A surface built from helices poses a mixed chemical problem. Greasy side chains lie among glutamines and glutamates, and a binder has to cover the former without leaving the latter short of hydrogen bonds. Here that surface belongs to protein FAM136A from Polarella glacialis, and the binder is a 120-residue nanobody. Nothing was measured: both structures and outcomes are computed predictions.

The target sequence: MDDVQKFTKLVEDLQSRVQVQMLPSEKKMAQCALDCYNVPTDYNAVHRCVEGCQNQMQQVAKRVSGEFESLQGSVQACQQSVIKRLEPKFENARSDPEAQKALTVEFENGARRCIKDAEPLLGEMEARVKNILR

The starting nanobody: QVQLQESGGGLVQAGGSLRLSCAASGSISSIITMGWYRQAPGKEREFVAGIDSDGNTDYADSVKGRFTISRDNDTVYLQMNSLKPEDTAVYYCAASPVDTLRNPWLYAYWGQGTQVTVSS

Predicted complex (target, then binder):
């Protein structure tokens, strides 16, 4: 089993679990919006009330998606550290296919290490998402 | 240091076409694979298309037959035909020193993105 494919599946599975965990918040938003129609027949007041409910849900969704964006940023920063050390070597190997293949392997090994270092972060990330969705 | 700059985004009616461009600059000898990802509001970033140094291409099922990726040296293009409202997203250019098309966790370089909006 490829380490990159494993990590991809772990993130996808976490995304799927988070989608289910968001359903109670979506239910709260729907109830919030429904309750807006219990007021007198002021069209603008009802729609402002509904917008407020939707905005609350949007803020929750933004905090949750921010966790996944932070994970991606952490892996990217680690990979940038690897590739910046290799860029001059790639330039020097411009006409040397064997050297290029070796450098590609070196980057891939570094990228896989970045991914392995990110795996432990998934549990803490899921805990933070549960707190956001409490 | 490598920089990727997207261009060509904008507003288009459903059924229309757009061509995205991404120019790579800097220490570009490390770029073997180039590709496109997109992210719609409230959704995760998803693979659109990739092209390796041998000219092999791959496409997400949702865009196959409508989008064409191509590459001219240090610039990658995405021709987007028969656009649908669900194609609305920020489109990101990506590049990698690894010869792999679909693995987002192996793309080392990412652009800032360009907005594509498809109206009904």
């Amino acid at each position: 089993m490829d380490d990159v494919q494993k990590f991809t599946k772990l993130v996808e599975d976490l995304q799927s679990r988070v989608q289910v965990q968001m359903l109670p918040s979506e239910k709260k938003m729907a109830q919030c919006a429904l309750d807006c129609y219990n007021v007198p027949t002021d069209y603008n007041a009802v729609h402002r009330c509904v917008e407020g409910c939707q905005n609350q849900m949007q803020q929750v969704a933004k905090r949750v998606s921010g966790e996944f964006e932070s994970l991606q940023g952490s892996v990217q920063a680690c990979q940038q550290s690897v590739i910046k050390r290799l860029e001059p070597k790639f330039e020097n190997a411009r006409s040397d296919p064997e050297a290029q293949k070796a450098l590609t392997v070196e980057f891939e090994n570094g990228a896989r290490r970045c991914i392995k270092d990110a795996e432990p972060l998934l549990g803490e990330m899921e805990a933070r998402v549960k707190n956001i969705l409490r | 240091q490598v920089q990727l700059q997207e261009s060509g985004g904008g507003l288009v009616q459903a059924g229309g076409s757009l061509r995205l461009s991404c120019a790579a600059s800097g220490s570009i000898s490390s770029i073997i694979t180039m590709g496109w990802y997109r992210q719609a509001p409230g959704k995760e970033r998803e693979f659109v298309a990739g092209i390796d140094s041998d000219g092999n291409t791959d496409y997400a099922d949702s865009v196959k037959g409508r989008f064409t990726i191509s590459r001219d040296n240090d610039t990658v293009y995405l021709q987007m035909n028969s656009l649908k409202p669900e194609d609305t997203a920020v489109y990101y250019c990506a590049a990698s020193p690894v010869d792999t098309l679909r693995n987002p966790w192996l793309y080392a370089y990412w652009g800032q993105g360009t907005q594509v909006t498809v109206s009904s």

Numbering runs sequentially along each chain, not by an antibody scheme. Each mutant is built on the running best, initially the starting nanobody.

With P97M, the interface is plausibly less stable. Pro97, in the binder's CDR3 loop, rests against target Ile83, Phe90 and Phe107, with a backbone hydrogen bond to Thr104. Methionine retains only Ile83 and Phe107, and the CDR1 loop loses backbone bonds to target Glu91. Proline's rigid ring may help position both loops, and it stays.

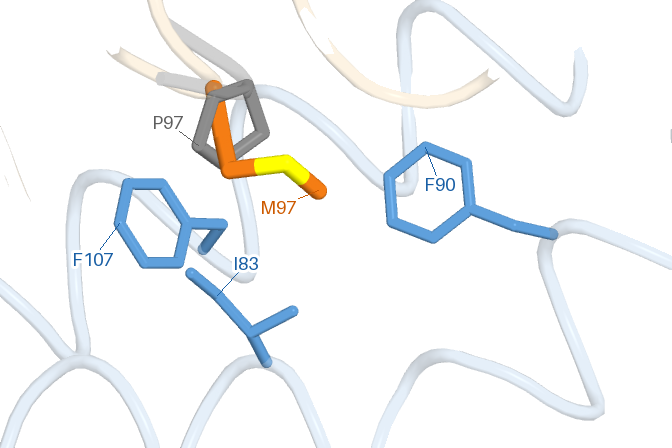
P97M beside target Ile83, Phe90 and Phe107, with the old side chain gray, the new one orange and target residues blue. In every panel, a dashed line is a polar contact in that particular model; the text goes by what most predictions agree on, which may be fewer bonds.

Relative to the running best, N103D+A108F seems to favor complex formation. In CDR3, residue 103 touches target Val4 either way. Phe108 gives up alanine's backbone bond to target Gln80 but adds Gln79, Val82 and Ala111 to its contacts with Ile83 and Phe107. Extra burial could explain the gain, though neither substitution is tested alone. Both carry forward.

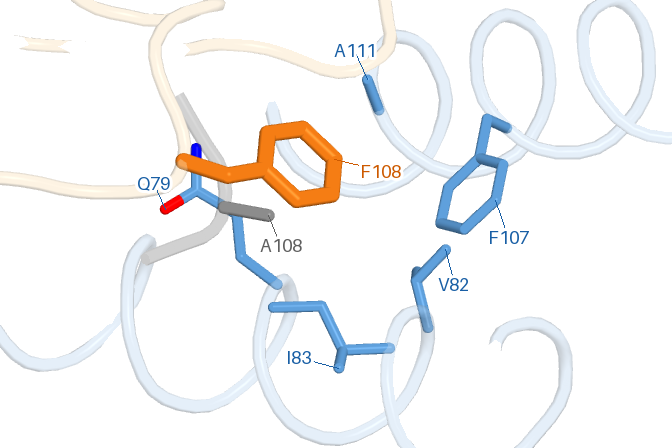
A108F among target Gln79, Val82, Ile83, Phe107 and Ala111.

Taken on its own, S27N appears binding-neutral in the prediction. This CDR1 serine already touches target Glu87, and asparagine adds a hydrogen bond to it, perhaps merely replacing one with water. Serine is retained.

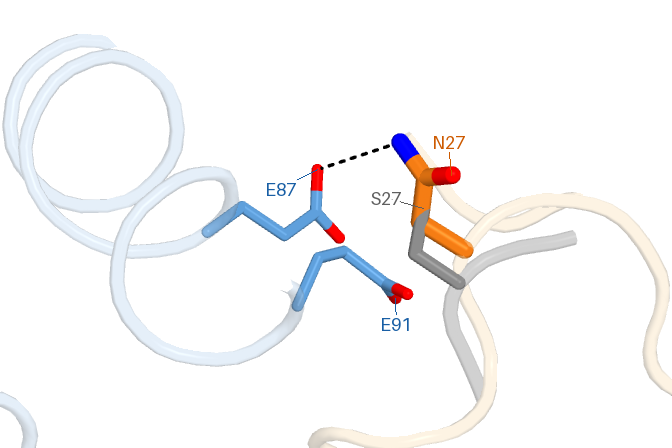
S27N near target Glu87 and Glu91.

In our computational screen, V98R+F108Y is predicted to weaken binding. In CDR3, Arg98 turns valine's contact with target Glu108 into a salt bridge, but approaches the positive Arg112. Binder Tyr108 hydrogen-bonds to the same glutamate while losing target Val82 and Ile83. The whole nanobody shifts, making blame hard to assign, and the pair is dropped.

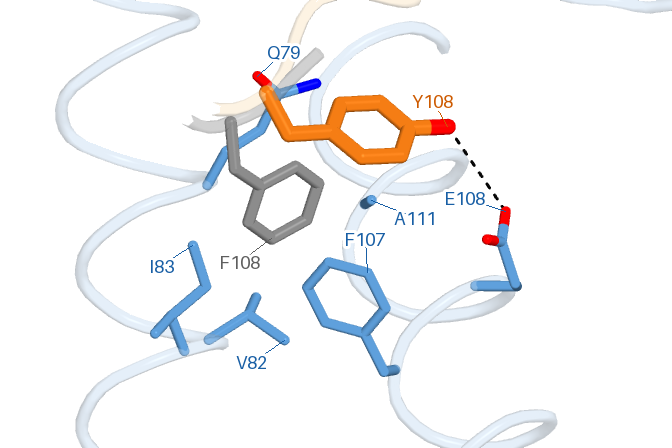
F108Y with target Gln79, Val82, Ile83, Phe107, Glu108 and Ala111.

After V98T, the interface is plausibly more stable. Threonine keeps valine's contact with target Glu108 and adds Thr104, while binder Ser27 gains a hydrogen bond to target Glu87. A similar shape bearing a hydroxyl probably suits these polar neighbors. This becomes the running best.

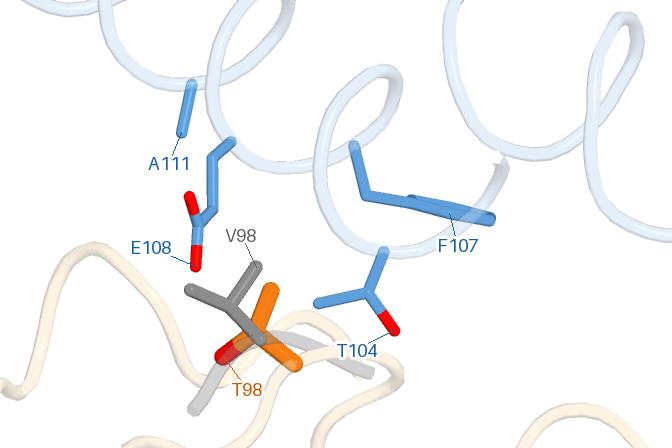
V98T beside target Thr104, Phe107, Glu108 and Ala111.

Against that design, S30G+D99T seems to strongly disfavor complex formation. In CDR3, Thr99 replaces an awkward negative charge near target Glu108 with a hydrogen bond, which looks helpful. In CDR1, however, Gly30 nearly loses serine's contact with target Phe90. Glycine may loosen the loop, but the effects cannot be separated. Neither is kept.

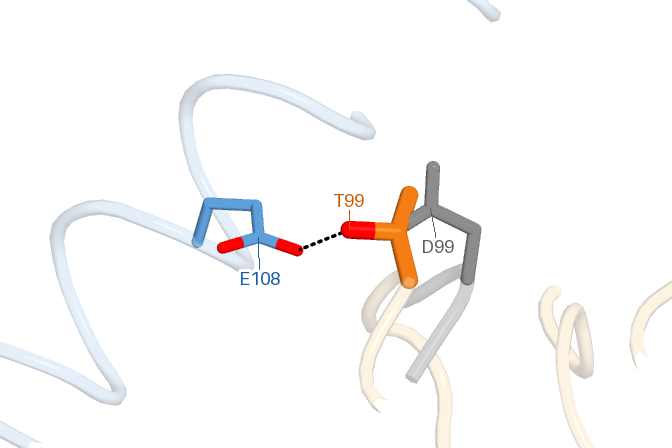
D99T next to target Glu108.

As a pair, S27N+Y109H appears neutral for predicted binding. Binder Asn27 preserves the hydrogen bond to target Glu87 and reaches Phe90. In CDR3, the shorter His109 loses tyrosine's bond to that glutamate and only grazes target Ile83. Gains and losses may cancel, and the running best stands.

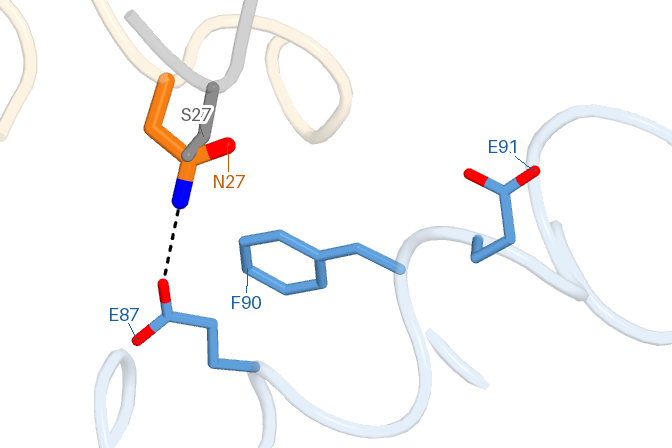
S27N with target Glu87, Phe90 and Glu91.

L106M+F108L is predicted to leave binding unchanged. In CDR3, Met106 adds target Ala111 to leucine's contacts with Val4 and Glu108. Binder Leu108 loses target Val82 and Ala111 and gains Gln80, while still covering Ile83 and Phe107. An aromatic ring seems dispensable in this combination, which is not adopted.

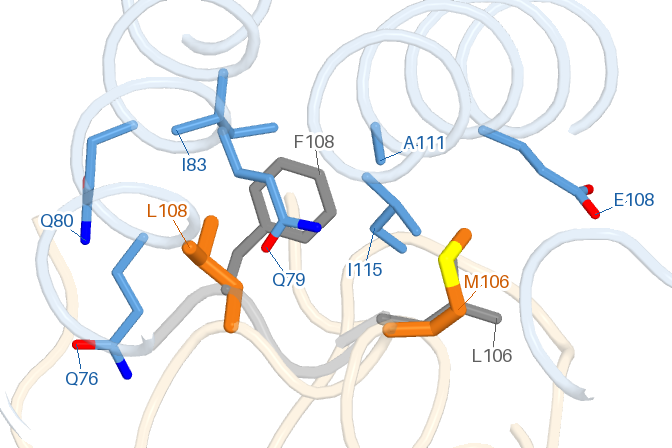
L106M+F108L among target Gln79, Gln80, Ile83, Glu108 and Ala111.

The interface after S30G+D103L is plausibly less stable. Binder Leu103 extends from target Val4 to Gln5, but Gly30 lets go of target Phe90, and binder Gln1 and Ser27 lose their bonds to target Glu87. Glycine at 30 is again a suspect, though never isolated. The pair is discarded.

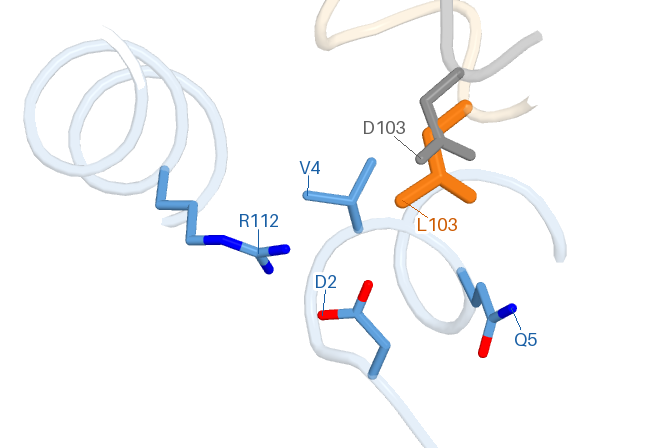
D103L near target Asp2, Val4, Gln5 and Arg112.

Compared with the running best, F108P seems to favor complex formation. Proline gives up target Val82 and Ala111, keeps Gln79, Ile83 and Phe107, and restores the backbone bond to Gln80. Alanine and tyrosine also make that bond, so proline's advantage may lie in stiffening the loop while fitting compactly. It carries forward.

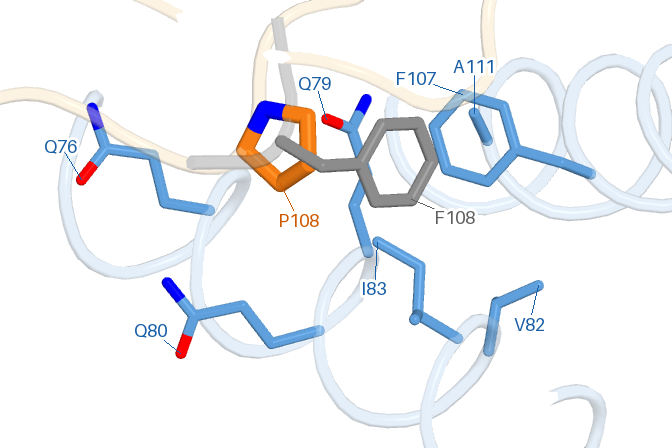
F108P among target Gln79, Gln80, Val82, Ile83, Phe107 and Ala111.

Taken together, D99W+Y109E appears to sharply reduce predicted binding. Binder Trp99 still touches target Thr104 but loses aspartate's backbone bond to Glu108. Binder Glu109 hydrogen-bonds to target Gln80 but abandons tyrosine's packing against Gln80 and Ile83. Added bulk, added charge or lost cover could each be responsible, and both substitutions are set aside.

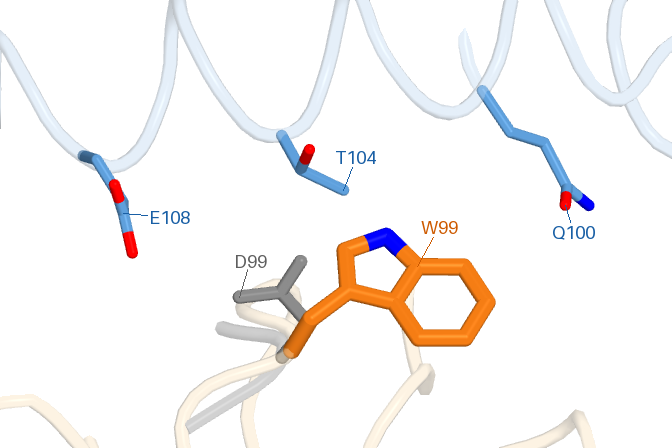
D99W beside target Gln100, Thr104 and Glu108.

In our screen, P97D is predicted to weaken binding greatly. Like methionine, aspartate keeps target Ile83 and Phe107 but loses Phe90 and the backbone bond to Thr104. It also puts a charge against greasy side chains, where shedding water is probably costly. Proline remains.

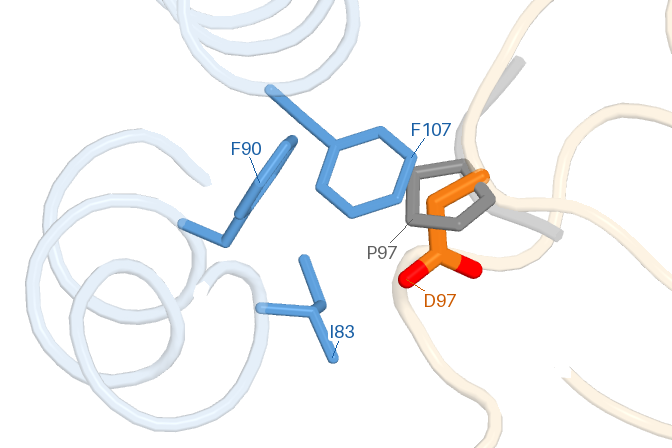
P97D with target Ile83, Phe90 and Phe107.

With T100S+W105L, the interface is plausibly far less stable. In CDR3, Trp105 spans target Phe7, Thr8, Val11, Leu71, Gln72 and Val75. Leucine keeps the backbone bond to target Gln79 but lies against only Val4, Phe7 and Ile115. Binder residue 100 loses just a glancing contact with target Glu108, so the missing indole is the likelier, though unproven, cause. Neither substitution survives.

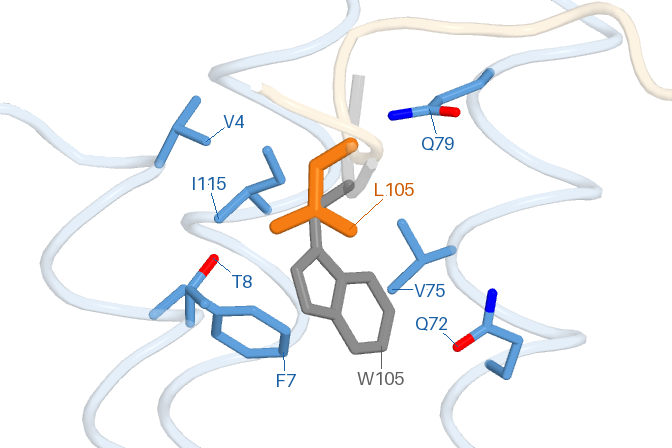
W105L among target Val4, Phe7, Thr8, Gln72, Val75, Gln79 and Ile115.

Relative to the running best, S30T seems to leave complex formation unaffected. Threonine maintains serine's contact with target Phe90 and adds Ile83 and Glu87. The contacts do not explain why this brings no benefit. Serine stays.

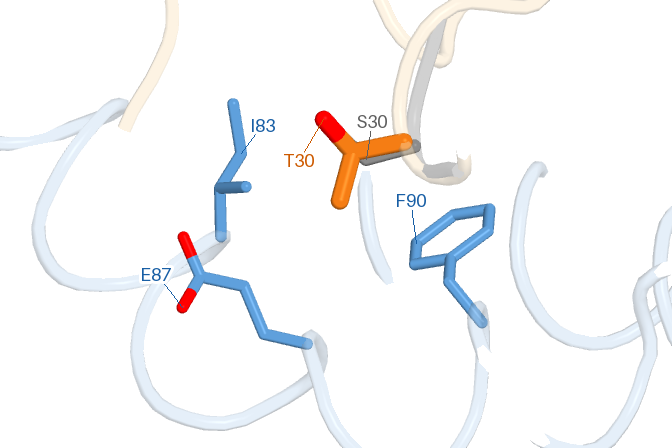
S30T beside target Ile83, Glu87 and Phe90.

On its own, S29L appears to strongly disfavor binding in the model. In CDR1, Ser29 touches target Phe90, Glu91 and Arg94 and hydrogen-bonds to Glu91. Leucine has no hydroxyl and settles against target Ile83, Glu87 and Phe90 instead. Binder Ser27 and Ser30 lose contacts too, suggesting that its bulk rearranges the loop. It is rejected.

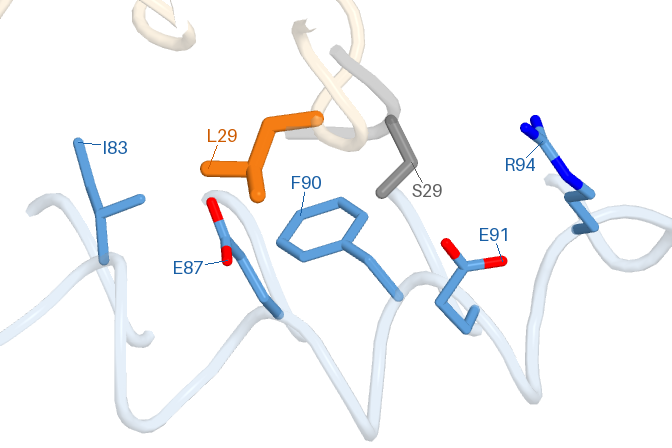
S29L with target Ile83, Glu87, Phe90, Glu91 and Arg94.

L106W+Y107W is predicted to weaken binding. In CDR3, Trp106 reaches beyond target Val4 to Glu108, Ala111 and Arg112, while binder residue 107 only brushes target Gln76 and Gln79 with either ring. Binder Asp99 loses its hold on target Thr104 and Glu108, possibly through crowding. The running best is unchanged.

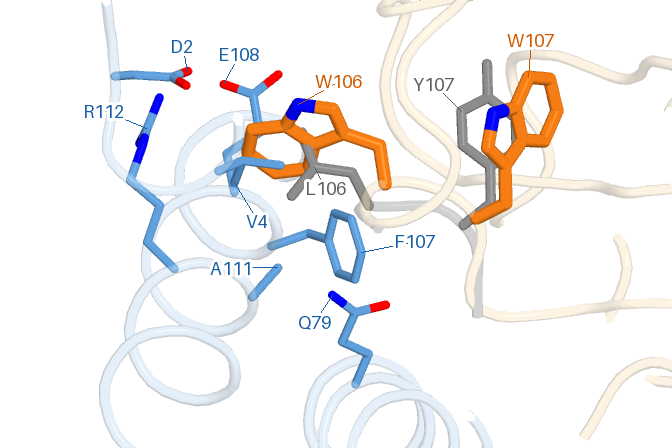
L106W+Y107W near target Val4, Gln79, Glu108, Ala111 and Arg112.

After T100H, the interface is plausibly as stable as before. Histidine hydrogen-bonds to target Glu108, which threonine hardly reaches, but water may compete well at this peripheral position. The substitution is not kept.

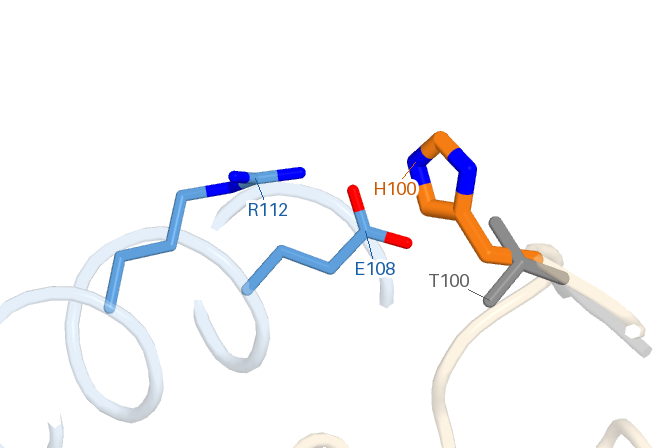
T100H beside target Glu108 and Arg112.

The best design overall carries V98T+N103D+A108P. It is predicted to bind far better than the start, and its interface is modelled with confidence.

Its sequence: QVQLQESGGGLVQAGGSLRLSCAASGSISSIITMGWYRQAPGKEREFVAGIDSDGNTDYADSVKGRFTISRDNDTVYLQMNSLKPEDTAVYYCAASPTDTLRDPWLYPYWGQGTQVTVSS

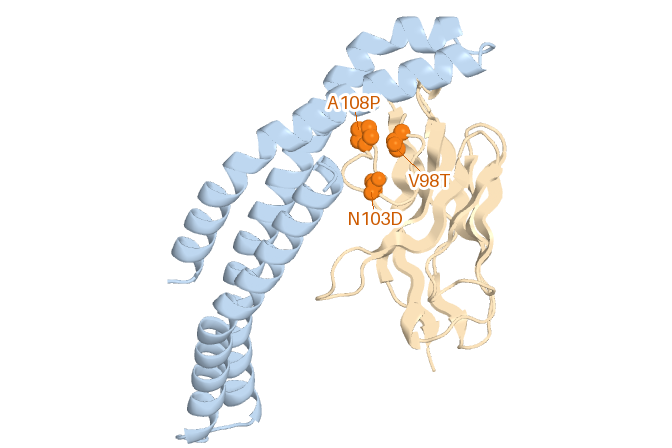
The final complex, with the target pale blue, the binder pale orange and side chains that differ from the start as orange spheres.

For this target, the predictions favor a large aromatic anchor supported by compact residues. Binder Trp105 bridges the target helices bearing Phe7 and Val75. Prolines at binder positions 97 and 108 cover target Ile83 and Phe107 while making backbone hydrogen bonds, and binder Tyr109 adds cover over target Gln80 and Ile83. Small hydroxyl side chains suit the acidic surroundings: binder Thr98 at target Glu108, binder Ser29 at target Glu91, and serine or threonine at binder position 30, beside target Phe90. Binder Asp103 is retained, though its own contribution is unknown, and positions 27 and 100 tolerate the polar replacements tried alone.

The predictions argue against methionine or aspartate at binder position 97 and leucine at 29. Less certainly, because they come in paired substitutions, they also discourage glycine at 30, arginine at 98, a smaller side chain at 105, glutamate at 109 and extra tryptophans in CDR3. A new hydrogen bond or a wider footprint is not enough by itself, so check what each substitution does to its neighbors' contacts.